Interviewer: The target is the PX domain of sorting nexin-41 from Saccharomyces cerevisiae: VSLSMSTTATISKFTPHDMNGTQQIQIIDAGDFKDPWGKHAIGYVILYENNKIIRRYSEFHSLRQSLTRLLPTIIIPPIPSKHSLLKYIWSPINAANDSKIISTRKKMLNSFLSNCLNIQEISNDIVFQKFLNPEFNW

The starting nanobody, numbered sequentially along its chain, is: QLQLVESGGGLVQAGGSMRLSCAASGSIGDHSDGWHRQAPGKQRELVAAILDDVTIYDDSVKGRFTISRDNTKNTVYLQMNSLKVEDTAVYYCARAELSVNSLPIYWGQGTQVTVSS

Predicted structure:
């Protein structure tokens, strides 16, 4: 599940654009990464607390499922669904070679993380904190 | 590079069943697989598609057709039950590879399915 994180994760110090010292989270890139078995997967590079963390969509999905189970009274922010992606991929209205699919998912996953940070019950949750920890294999 | 090889087509009586297979060869990353069909004089249409554990189906085949995948064999299947004459078509396997800047789709050569009454 978290195998893509062990091959390309880097730790670097970086202060994101920041007004008044407010904590910032941003997905700064999406790229093709190889897991340890040589399979390619799309990874999203998250910048948080001067660290870069690489997570795959399936890991975001797993996180949201865990938060929903652990925090049943909290409305967990949405992520793009696998079903909507599947419909998009095979939709006759989408142009072949549409390069916007990944950038759209990046923006939606960025919103998910930002909204999660603004909800104290989620941002204080250990599962969410582990997701954002570069030393944790998710 | 990636090649898709379909098998399993042929002639079947109405009400019968048939299973199509599509074996993929080649190394690939994140992907979605689909089955399309094209009846004579009609446009190619999506029949069923799968991404991980999520599936979609054309309304005309819901409840009769099932798409599935065996990742260990890199093979996608279409189980077709309760076949009707209107299911007669050339069936194509397709794979969409998910990449950062593109969504290339690879197609098989197709297999004929003929449903006789």
């Amino acid at each position: 599940v978290s195998l893509s994180m062990s091959t390309t994760a880097t730790i670097s110090k970086f202060t994101p654009h920041d007004m008044n010292g407010t904590q910032q989270i941003q997905i700064i890139d999406a790229g093709d990464f190889k897991d340890p078995w040589g399979k390619h997967a799309i990874g999203y590079v998250i910048l948080y607390e001067n660290n870069k963390i690489i997570r795959r969509y399936s890991e975001f999905h797993s996180l949201r499922q865990s938060l929903t189970r652990l925090l049943p009274t909290i409305i967990i922010p949405p992520i793009p669904s696998k079903h909507s992606l599947l419909k998009y991929i095979w939709s006759p209205i989408n142009a072949a070679n549409d390069s916007k699919i990944i950038s759209t998912r990046k923006k939606m996953l960025n919103s998910f993380l930002s909204n999660c940070l603004n909800i104290q019950e989620i941002s204080n949750d250990i599962v969410f904190q582990k997701f954002l920890n570069p030393e944790f294999n998710w | 590079q990636l090649q898709l090889v379909e098998s399993g087509g042929g002639l079947v009586q109405a009400g019968g069943s048939m299973r199509l297979s599509c074996a993929a060869s080649g190394s690939i990353g994140d992907h979605s697989d689909g089955w399309h069909r094209q009846a004579p004089g009609k446009q190619r249409e999506l029949v069923a598609a799968i991404l991980d554990d999520v599936t979609i189906y054309d309304d005309s085949v819901k409840g009769r057709f099932t798409i599935s995948r065996d990742n260990t064999k890199n093979t996608v299947y279409l189980q077709m039950n309760s076949l009707k004459v209107e299911d007669t078509a050339v069936y194509y396997c397709a794979r969409a590879e998910l990449s950062v800047n593109s969504l290339p789709i690879y197609w098989g050569q197709g297999t004929q399915v003929t449903v006789s009454s």

Designer: All structures and outcomes here come from computational prediction, not from an assay.

Interviewer: The first round makes R95F and A96F in the binder's CDR3. A96 rests on target W90, which R95 only grazes. Is predicted affinity enhanced?

Designer: No, diminished. F96 reaches target I89, W90, I101 and R105, but the binder shifts, perhaps to accommodate the bulk. Both mutations are dropped.

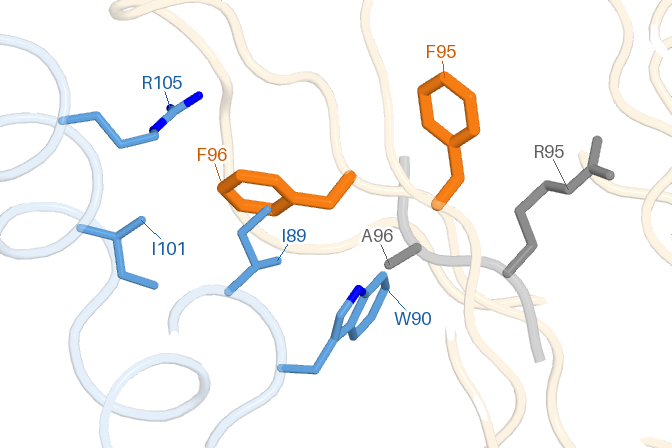
R95F and A96F, with old side chains gray, new ones orange, and target I89, W90, I101 and R105 blue. These views use one predicted model apiece and draw its polar contacts as dashes; the text counts only contacts that most of the models share.

Interviewer: In CDR1, I28 brushes target K39 and H40. Does I28N leave binding better or worse?

Designer: Neither; predicted binding is about equal. N28 hydrogen-bonds to the backbone of target G38 and H40, possibly just repaying the cost of shedding water. I28 stays.

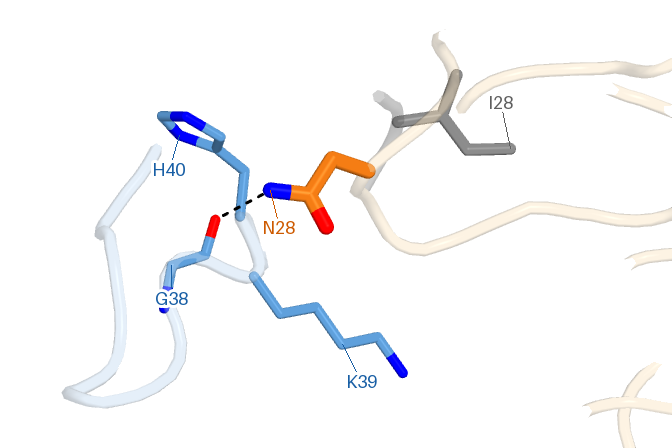
I28N beside target G38, K39 and H40.

Interviewer: Binder S99, in CDR3, hydrogen-bonds to target D32. Does S99W make a better binder?

Designer: No, they're predicted to be on par. Tryptophan trades that bond for contacts with target I42 and R105, apparently an even exchange, and isn't kept.

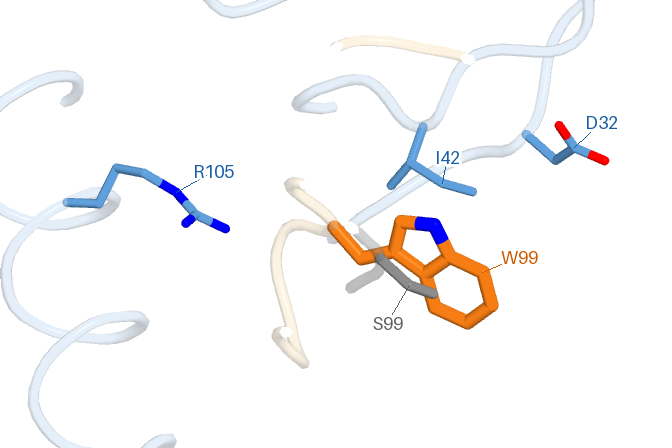
S99W with target D32, I42 and R105.

Interviewer: CDR2's V54 touches target K82, H83 and L86, and CDR3's I105 touches W90. Do V54Q and I105Y help or harm?

Designer: Together they harm predicted binding and are discarded. No reliable pose emerges, so contacts can't explain the loss.

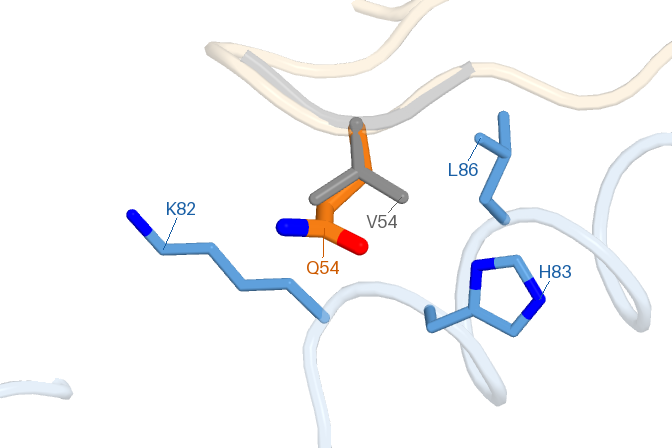
V54Q near target K82, H83 and L86, with the old binder overlaid on the new pose.

Interviewer: CDR1's D33 hardly meets target W90. Which way does affinity move with D33I?

Designer: Downward, in the prediction, so D33 stays. Isoleucine also just skims W90, and binder D53 loses its salt bridge to target K82, suggesting an indirect effect.

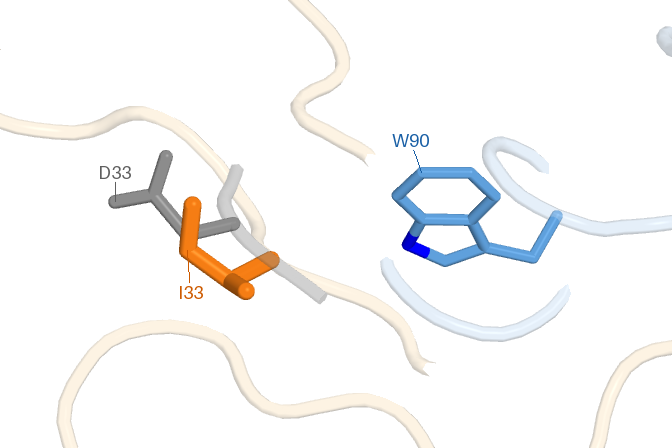
D33I beside target W90.

Interviewer: CDR3's V100 lies against target strand residues A30 and G31. Does V100H enhance affinity?

Designer: No, predicted affinity is greatly diminished, and valine stays. Histidine may be too large or polar, but there is no trustworthy pose to check.

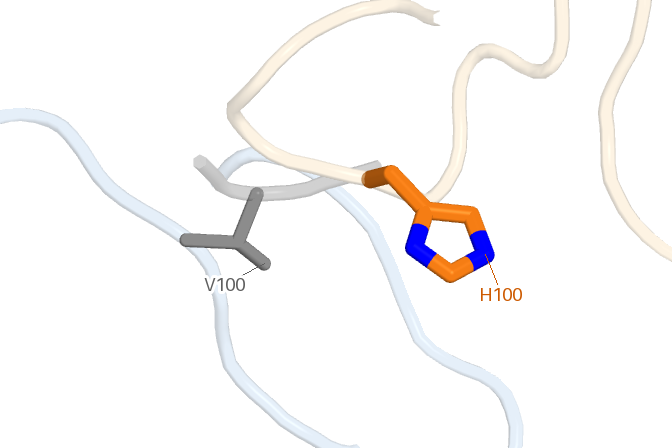
V100H, with the old binder overlaid on the new pose and no target residue close enough to draw.

Interviewer: Next come G29F and D30I in CDR1, with P104R in CDR3. G29 grazes target H40, D30 contacts H40 through I42 and salt-bridges R56, and P104 has no steady partner. Better or worse?

Designer: Better, as modelled, and all three enter the best design so far. F29 leans on target H40 and I30 on I42, while R104 finds no lasting contact. Nonpolar packing may outweigh the lost salt bridge, though no single mutation can take credit.

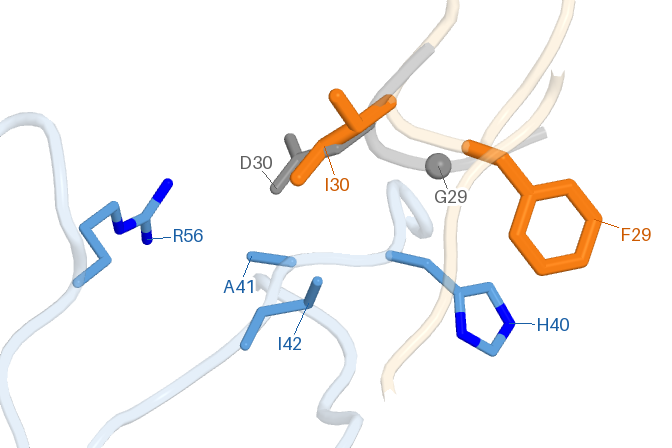
G29F and D30I with target H40, A41, I42 and R56.

Interviewer: CDR2's A49 sits against target W90. Is the A49W version a better binder?

Designer: No, it's predicted to be far poorer, so alanine stays. The binder can't be placed reliably; there is probably no room for another large ring.

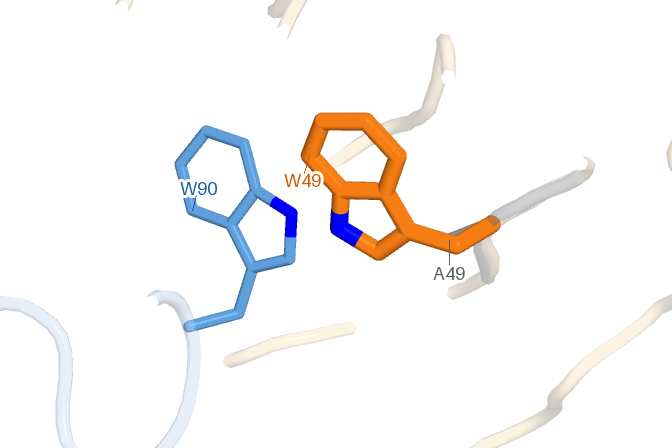
A49W near target W90, with the old binder overlaid on the new pose.

Interviewer: Binder S99 now skims target D32, I42 and I102, while I105 rests on W90. Do S99T and I105H help or harm?

Designer: They help predicted binding, and both carry forward. T99 touches just as lightly, while H105 keeps target W90 and hydrogen-bonds to the I89 backbone. That bond may contribute, but the mutations aren't separated.

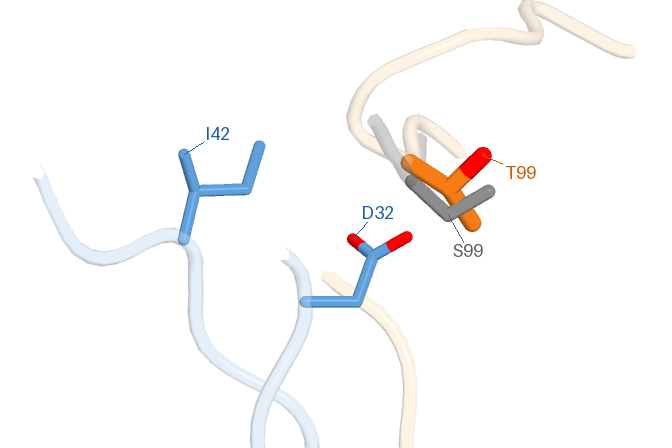
S99T with target D32 and I42.

Interviewer: Binder I28 shares a backbone hydrogen bond with target H40, S32 touches I89 and hydrogen-bonds to W90, and L51 covers K82, L85 and L86. Where does affinity go with I28T, S32Y and L51K?

Designer: Predicted affinity goes down, and none is kept. T28 retains the backbone bond, but Y32 loses target W90, K51 scarcely reaches L86, and salt bridges to K82 vanish. A disturbed fit along the target helix is the likely cause.

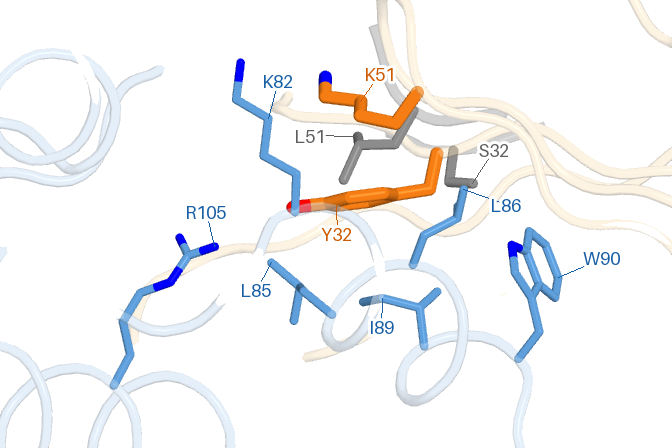
S32Y and L51K with target K82, L85, L86, I89 and W90.

Interviewer: CDR3's N101 pairs its backbone with that of target S99. Does N101R enhance affinity over the best design so far?

Designer: Yes, predicted affinity is enhanced, and R101 is kept. The backbone bond persists, so contacts don't explain the gain. Attraction to nearby target D98 is one possibility.

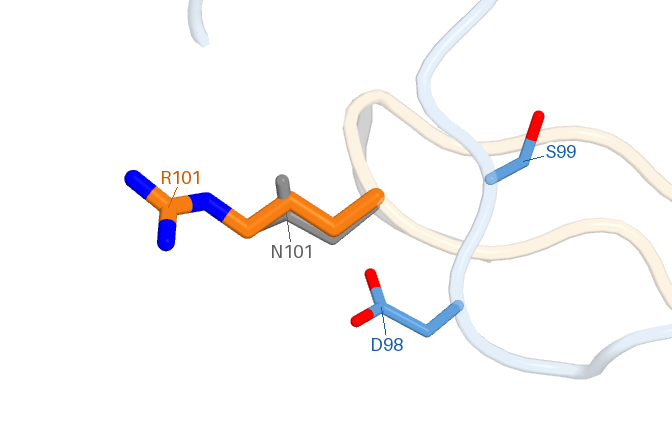
N101R beside target D98 and S99.

Interviewer: Binder H105 bonds to target I89's backbone and touches W90. Is H105Y better or worse?

Designer: Neither; modelled binding looks equal, and H105 stays. Tyrosine keeps both interactions and adds packing against target I89 and A95, so either polar ring seems adequate. This casts suspicion on V54Q in the earlier pair, although the surrounding sequence differs.

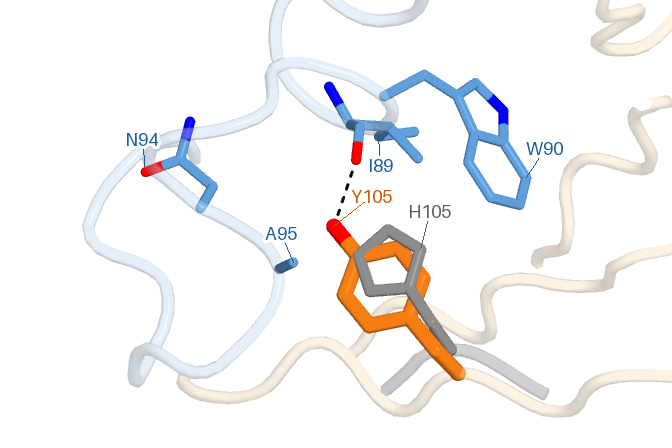
H105Y with target I89, W90, N94 and A95.

Interviewer: Binder F29 touches target H40, V54 touches K82 and H83, and A94 touches W90. Do F29M, V54S and A94L make a better binder?

Designer: No, a poorer one by prediction, so all are dropped. M29 and L94 keep their partners, while S54 loses target H83. A polar residue at 54 may again be costly, but it isn't tested alone.

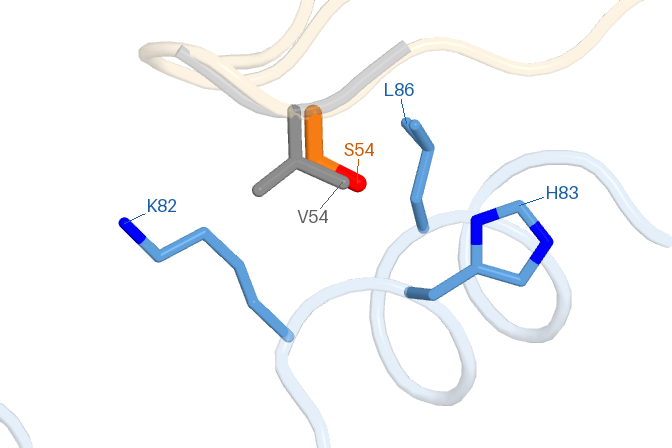
V54S with target K82, H83 and L86.

Interviewer: Binder V100 now nestles among target A30, G31, D32, I42 and I102, and R101 bonds to target S99. Do V100P and R101S help or harm?

Designer: They harm predicted binding badly, and neither stays. P100 loses target I102 and valine's backbone hydrogen bond to D32, while S101 loses the S99 bond. Proline is rigid and lacks a backbone NH, so it may distort this stretch, though serine could share the blame.

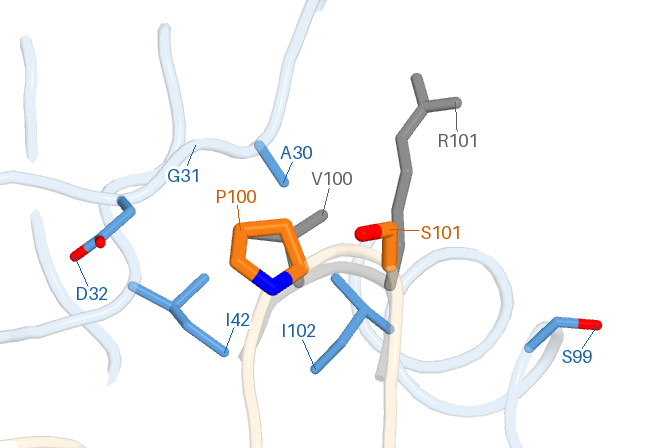
V100P and R101S with target A30, G31, D32, I42, S99 and I102.

Interviewer: Binder I28 bonds to target H40's backbone, and I30 lies across H40, A41 and I42. Which way do I28N and I30E move affinity?

Designer: Steeply downward, as computed, so both are rejected. N28 keeps its bond, while E30 gains a backbone bond to target H40 but loses I42. Since I28N alone is neutral in the starting design, charge at 30 is the likelier problem.

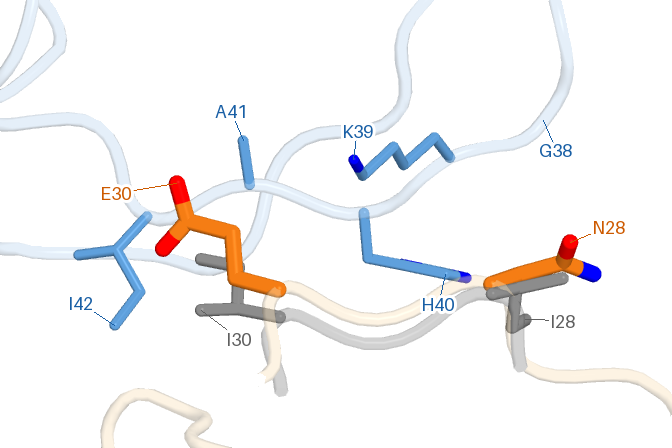
I28N and I30E with target G38, K39, H40, A41 and I42.

Interviewer: CDR2's I56 meets target L86 and K87, and CDR3's L103 meets Y88 and I89. Do I56M and L103I enhance affinity?

Designer: No, predicted affinity is diminished, and neither is kept. Both retain their partners, with M56 adding target W90 and I103 adding target S99. However, binder D52 loses its salt bridge to K82, which may outweigh those additions.

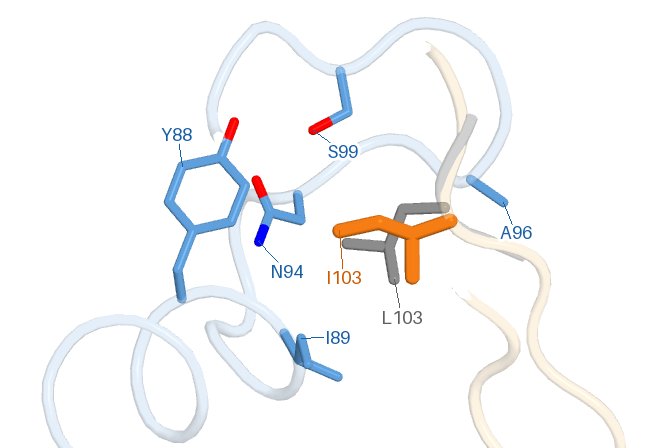
L103I with target Y88, I89, N94, A96 and S99.

Interviewer: CDR2's L51 spans target K82, L85 and L86. Does L51I leave binding better or worse?

Designer: About equal in the prediction, so L51 stays. Of those partners, isoleucine keeps only L86, which suggests that this hydrophobic contact suffices.

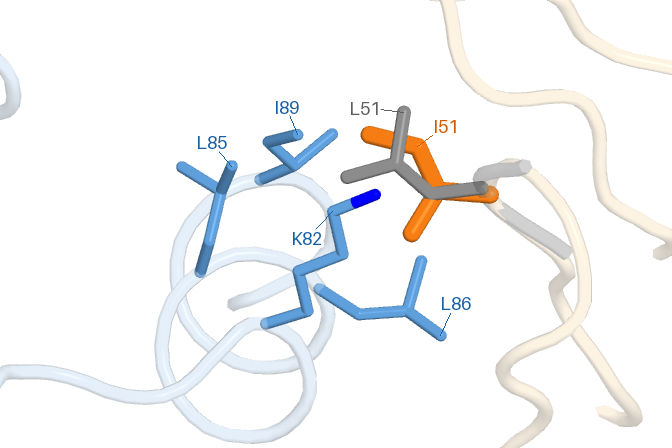
L51I with target K82, L85, L86 and I89.

Interviewer: Binder I56 rests on target L86 and K87, and V100 sits among A30, G31, D32, I42 and I102. Do I56W and V100I make a better binder?

Designer: No, it's predicted to be much poorer, and both are dropped. W56 loses target K87, I100 loses packing against D32 and I42, and CDR1 loses a backbone bond to H40. The larger side chains may push the binder out of register.

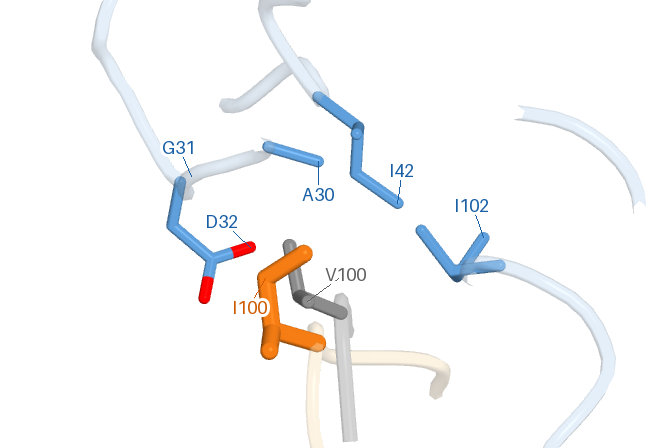
V100I with target A30, G31, D32, I42 and I102.

Interviewer: Which design is best overall?

Designer: The one carrying G29F, D30I, S99T, N101R, P104R and I105H. Its modelled interface is confident, and it is predicted to bind far better than the start: QLQLVESGGGLVQAGGSMRLSCAASGSIFIHSDGWHRQAPGKQRELVAAILDDVTIYDDSVKGRFTISRDNTKNTVYLQMNSLKVEDTAVYYCARAELTVRSLRHYWGQGTQVTVSS

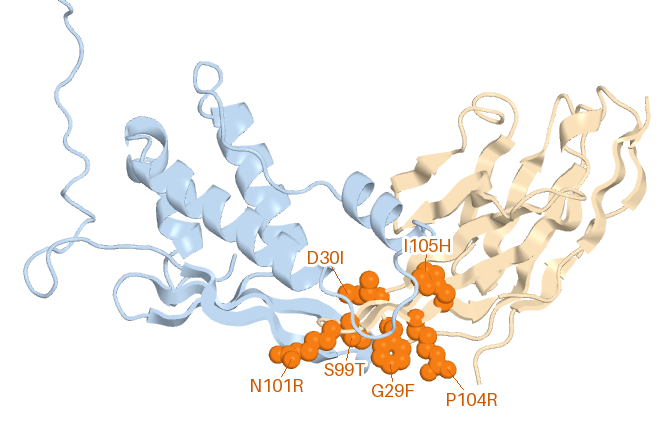
The whole final complex, with the target pale blue, the binder pale orange and the changed side chains as orange spheres.

Interviewer: What does this target want from a binder?

Designer: The predictions favor a snug cradle for target W90, formed by small binder residues S32, A49, A94 and A96, framework H36 and L46, and a hydrogen-bonding ring, histidine or tyrosine, at 105. Along the same helix, they favor aliphatic residues at binder 51, 54 and 56, with D52 facing target K82.

Against the target strands, they favor hydrophobic F29 and I30 near target H40 and I42, and valine at 100. Arginine is preferred at 101, the only gain traced to a single mutation.

They argue against tryptophan at 49, histidine at 100 and isoleucine at 33. Less certainly, because these mutations come in combinations, they disfavor glutamate at 30, polar residues at 54, proline or isoleucine at 100, and large rings at 32, 56 or 96. Extra contacts alone don't ensure better predicted binding.